The target is a protein annotated as retrotransposon-derived protein PEG10 from Zancudomyces culisetae, possibly just one domain of it.

Target sequence: MGETEPKTPEIEKFSGAAEQFVPFMAQIRRQFWAKSDAFPTEKKKIAFISAHFSGHAATWFDDIIESEAQLPETAPKLLSSYEML

Starting minibinder, 93 residues: SELASRIGRRLRRLVKKYISSKEDDPELREEVIKAAERAIELLETDPSIGPFEKFMFVFTLKLLAIALEYAGMKKEAAFIRKKAERIREELKN

The two are predicted to dock like this:
Amino acid sequence: MGETEPKTPEIEKFSGAAEQFVPFMAQIRRQFWAKSDAFPTEKKKIAFISAHFSGHAATWFDDIIESEAQLPETAPKLLSSYEML
Amino acid sequence: SELASRIGRRLRRLVKKYISSKEDDPELREEVIKAAERAIELLETDPSIGPFEKFMFVFTLKLLAIALEYAGMKKEAAFIRKKAERIREELKN
């Protein structure tokens, strides 16, 4: 291999493969544990997760976010905590 | 599966449309409830649905149940919520 590769660990984006979902979420969880100062709010955690979806997975999650935002303000928010997912 | 994908897209589209509606539309409300019932039946009978799809179906159904409860459709909301919660618990195991 004659080229320099990036050394930065990155979470591979999730596009919908069933067998990769559990490992994907485990990688996300490890980031929250390791870099807790970077994720002071649940909204930042959810934004981080959504940024690592691609393809049809991203479309589905974005629709959920939009729909929850349209609910009355007094309605319970399912996306208020990553742990409630 | 292609069937699960089509049912999921229809459910998602109808739930989004229903929640964003400014007016009570009985035909739309009935249509989204039927789509939810079909999605629940699929989740209960199709073992090929992966954990991500099940999670997204469950989440979409919970959003609908909240919207239906606020619309006064408490029996329908309770049915959908209970089914979604049961399926979610099965994912944890």

The site on the target spans an aromatic patch (F14, F21, W60), an acidic helical stretch (D63, E66, E68) and a largely nonpolar run from L71 to L85. Every effect on binding described here comes from a computed assessment of computed structures, not from an experiment. Each variant is built on the working design, the best so far, and compared with it.

If Y70->H is applied to the binder, binding is predicted to stay flat. On helix 3, the tyrosine rests against target P72 and A75 and hydrogen-bonds to target T74. Histidine keeps the packing without the hydrogen bonds, suggesting that those bonds add little. Y70 stays.

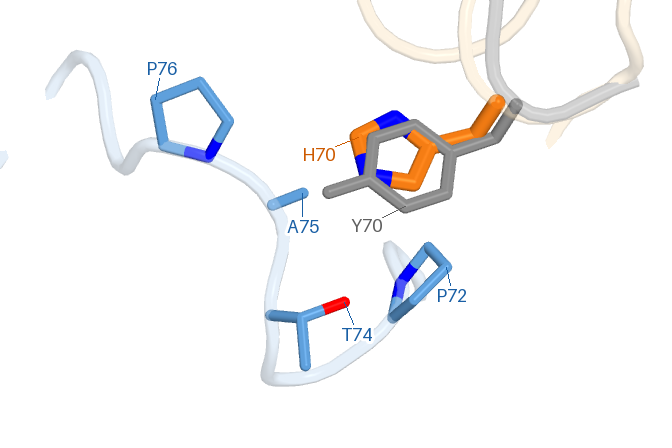
Binder Y70->H near target P72, T74, A75 and P76, with the old side chain gray, the new one orange and target residues blue. Here and below, any dashes link polar atoms that lie close in one sampled model; the text counts only contacts that most of the models share.

Here F52->V is examined, and predicted binding is diminished. This helix 3 phenylalanine nestles among target F14, F21, F53 and A57. The valine variant cannot be placed reliably on the target, so its contacts are unknown, though a short branched side chain plausibly fills that space poorly. The swap is dropped.

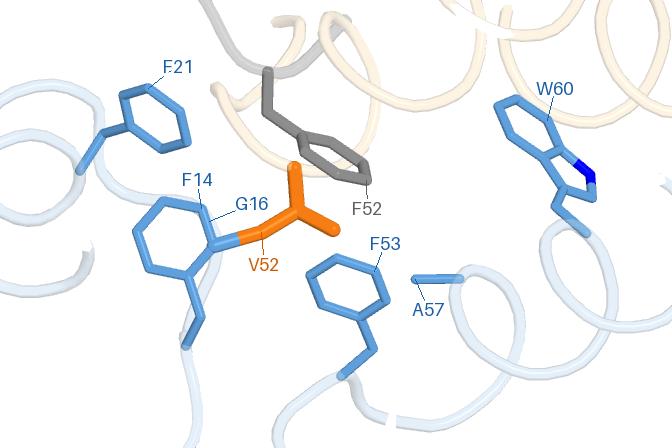
Binder F52->V with target F14, F21, F53, A57 and W60.

Upon M56->Q, the complex is expected to form more readily. Methionine on helix 3 touches target W60 and I64, while glutamine keeps only W60. Binder F52 gains target G16, and binder K62 and R88 reach target M84, although binder R12 loses its salt bridge to target D63. The benefit may come from the interface settling differently around the more polar side chain. This becomes the working design.

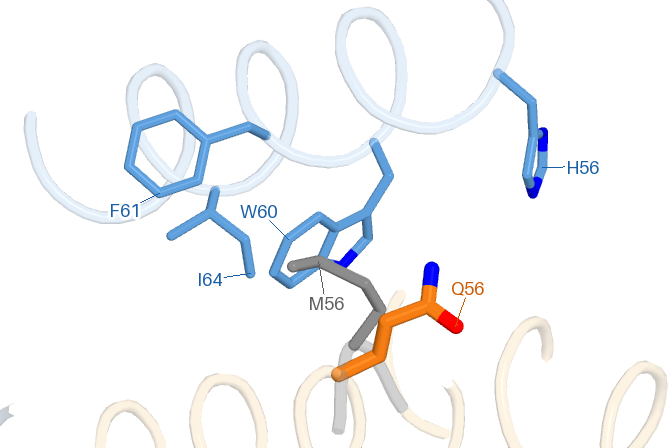
Binder M56->Q with target H56, W60, F61 and I64.

If E85->Y is applied, modelled binding holds level. Neither side chain at this helix 4 position engages the target steadily. Binder F59, K62 and R88 lose touch with target M84 at no evident cost. E85 is retained.

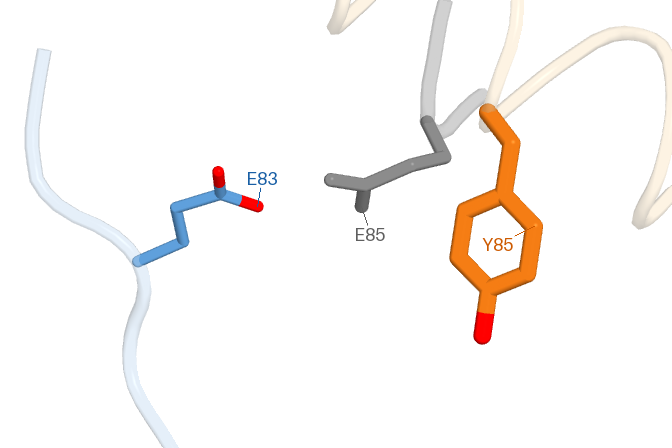
Binder E85->Y with target E83.

Next comes F52->M, which weakens predicted binding. Methionine still meets target F14, G16 and F21 and adds A18, but gives up A57 and W60. Packing against target M84 also disappears, despite a new hydrogen bond to its backbone. A flexible chain seems a poor substitute for a flat ring among these aromatics, and F52 stays.

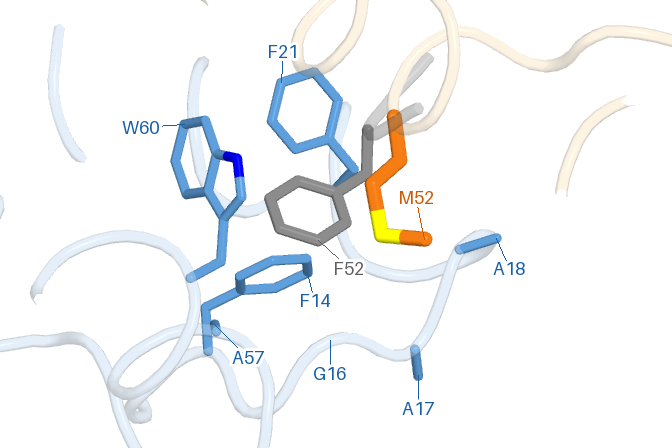
Binder F52->M with target F14, G16, A18, F21, A57 and W60.

With K16->V and I66->V together, the complex is predicted to form far less readily. On helix 1, binder K16 trades a salt bridge with target E66 for a valine that only grazes target S67. On helix 3, shortening binder I66 shifts its contact from target P76 and L78 to L71. Lost charge pairing, lost nonpolar packing or both could be responsible, and neither swap is kept.

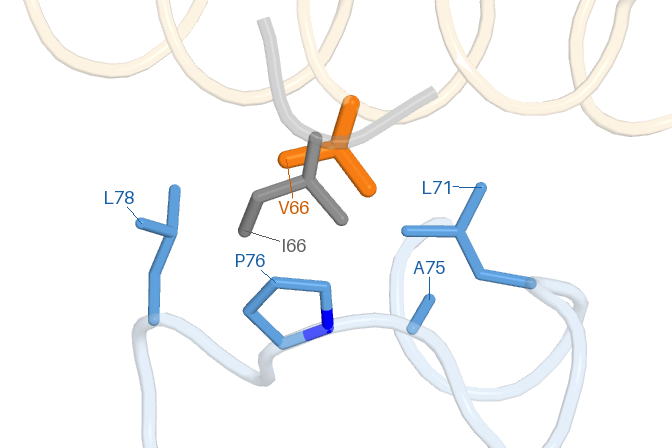
Binder I66->V with target L71, A75, P76 and L78.

If K62->L is applied, binding is expected to go up. This helix 3 position keeps target L78 and exchanges target M84 for Y82. Binder R88 also gains a hydrogen bond to target Y82, and binder F55 picks up target M84. Leucine probably suits these greasy surroundings better than a charged lysine does. The swap joins the working design.

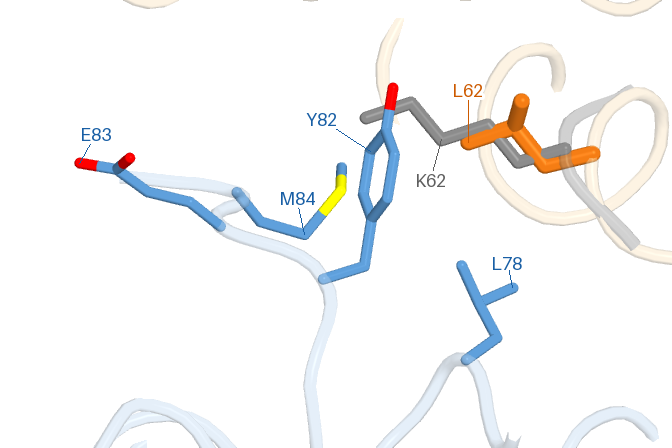
Binder K62->L with target L78, Y82, E83 and M84.

Here G50->P is examined, and predicted binding is essentially unaffected. The glycine, in the loop before helix 3, has no stable partner, whereas proline touches target A18. Binder R88 meanwhile loses its hydrogen bond to target Y82, perhaps offsetting that gain. The working design is unchanged.

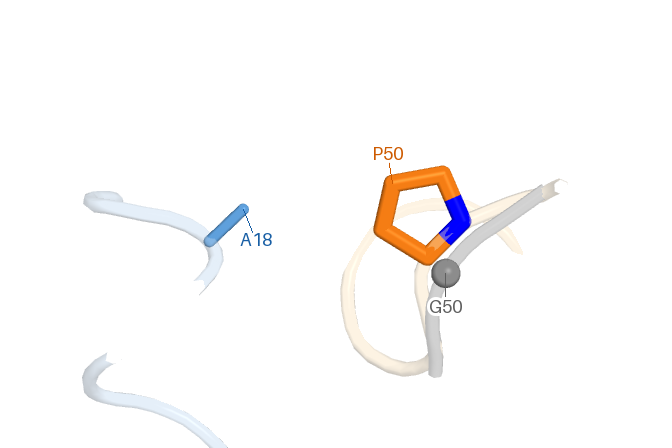
Binder G50->P with target A18.

Upon F52->L, the modelled complex forms less readily. Leucine contacts target F14, A18 and F21 but misses G16, A57 and W60, and the binder's contacts with target Y82 vanish too. As with methionine, being hydrophobic appears insufficient without the ring's shape. Phenylalanine remains.

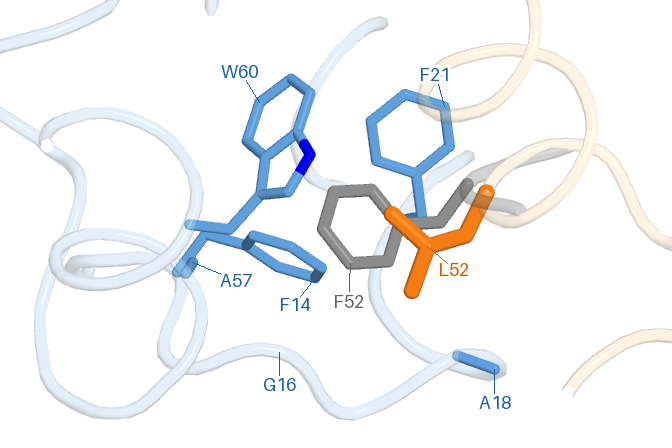
Binder F52->L with target F14, G16, A18, F21, A57 and W60.

If R88->F is applied, binding is predicted to go down. From helix 4, arginine lies against target Y82 and hydrogen-bonds to it and to the backbone of target E83. Phenylalanine cannot make those bonds and leans on target L85 instead. Some packing elsewhere is lost, and a new salt bridge from binder K92 to target E42 apparently fails to compensate. R88 is kept.

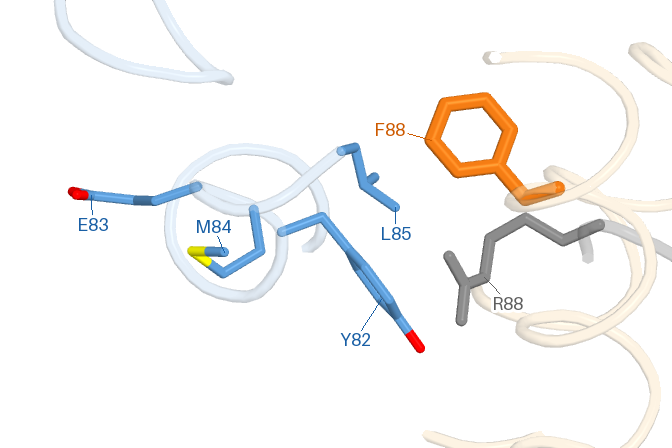
Binder R88->F with target Y82, E83, M84 and L85.

The next swap is F55->I, and it enhances computed binding. On helix 3, isoleucine keeps target F21 and W60 while switching from M84 to L85. Binder F59 also reaches target L85, and binder I66 regains target L78, though binder L62 leaves target Y82. The smaller side chain may let the target's tail seat more comfortably. I55 is carried forward.

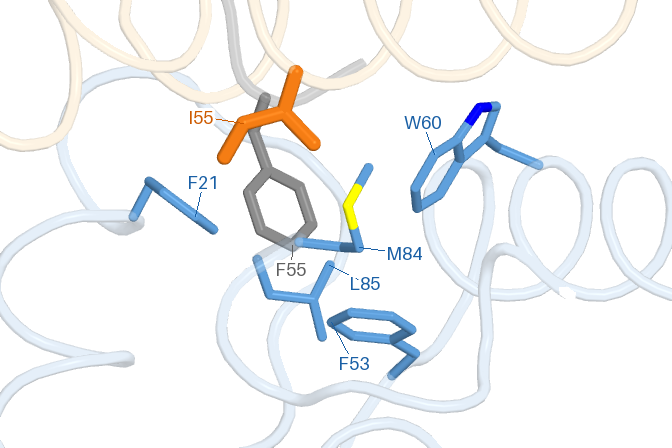
Binder F55->I with target F21, F53, W60, M84 and L85.

Upon R88->K, the complex is expected to form about as readily. In the working design, the arginine now simply lies against target M84. Lysine, similarly long and positive, does the same, so R88 stays.

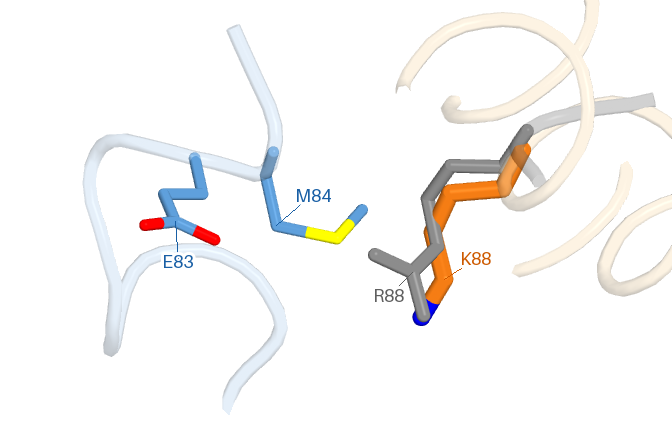
Binder R88->K with target E83 and M84.

If G50->P and T60->S are applied together, predicted binding rises. The loop proline again meets target A18, while neither threonine nor serine at binder position 60, on helix 3, has a lasting target contact. Proline alone was neutral in an earlier working design and serine is untested alone, so neither can take the credit, and the contacts do not explain the gain. Both enter the working design.

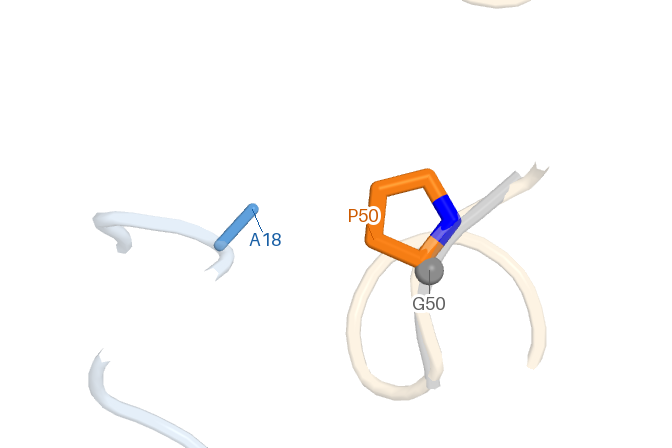
Binder G50->P with target A18.

Here Y70->R is examined, and modelled binding is about the same. Arginine retains target P72 but loses the packing with target A75 and the hydrogen bonds to target T74 and A75. This echoes the histidine result and suggests a tolerant position. Y70 remains.

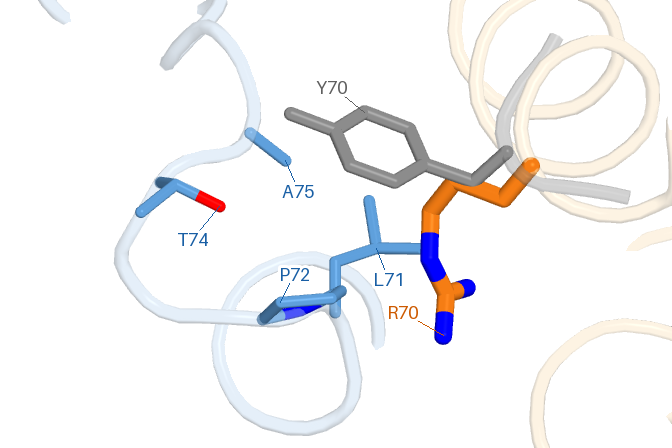
Binder Y70->R with target L71, P72, T74 and A75.

With S20->Y, the complex is predicted to form about as readily as before. Serine on helix 1 only brushes target Q70. Tyrosine makes fuller contact with it, but neighboring binder I19 loses target S67, so the changes may cancel. The swap is not adopted.

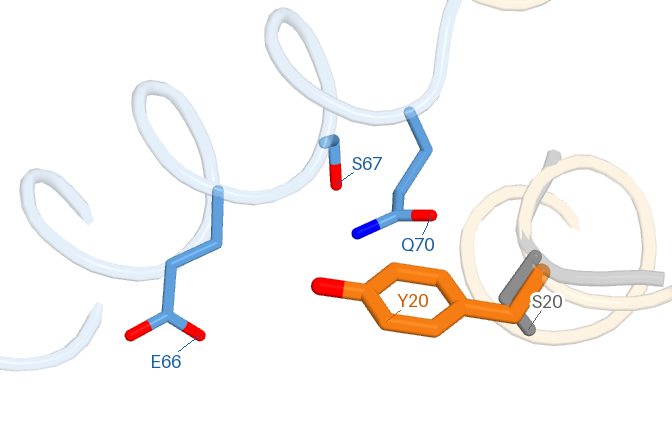
Binder S20->Y with target E66, S67 and Q70.

If P50->T is applied, binding is expected to fall. Both residues touch target A18. Elsewhere, binder R12 regains its salt bridge to target D63 while binder I19 loses target S67, among other mixed shifts that offer no clear explanation. Proline's rigid backbone may help set the start of helix 3. P50 is retained.

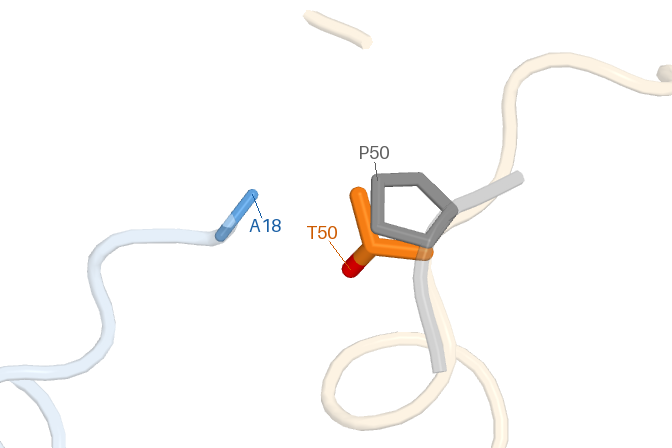
Binder P50->T with target A18.

The best design overall carries G50->P, F55->I, M56->Q, T60->S and K62->L. It is predicted to bind far better than the start, and its interface is modelled with confidence.

Final sequence: SELASRIGRRLRRLVKKYISSKEDDPELREEVIKAAERAIELLETDPSIPPFEKIQFVFSLLLLAIALEYAGMKKEAAFIRKKAERIREELKN

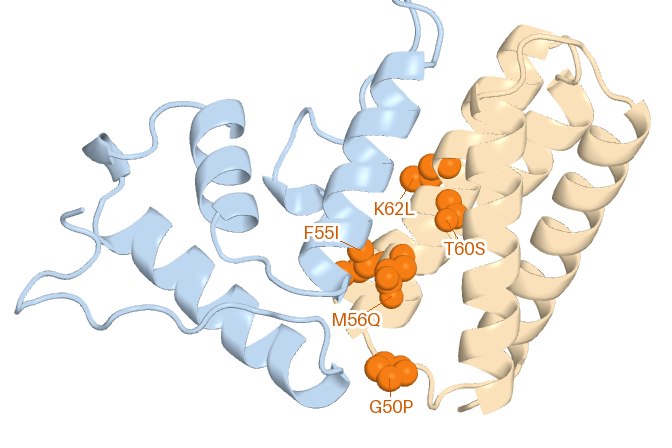
The whole final complex, with the target pale blue, the binder pale orange and side chains that differ from the start as orange spheres.

For this target, the predictions favor a mostly nonpolar face on binder helix 3. Keep phenylalanine at 52 against target F14, F21, A57 and W60, and avoid valine, methionine or leucine there. Isoleucine is preferred over phenylalanine at binder position 55, and leucine over lysine at 62. More grease is not always favored, since glutamine beats methionine at binder position 56, beside target W60. Binder F59, L63 and I66 complete the face around target L78, although none was changed on its own.

Around that core, the predictions favor binder P50 together with S60, and a long, positive arginine or lysine at 88 rather than phenylalanine. Avoid shortening binder K16 and I66 to valine together, since one pairs with the target's acidic stretch and the other covers its nonpolar loop. Binder position 70 tolerates histidine or arginine, and tyrosine at 20 or 85 brings no predicted gain.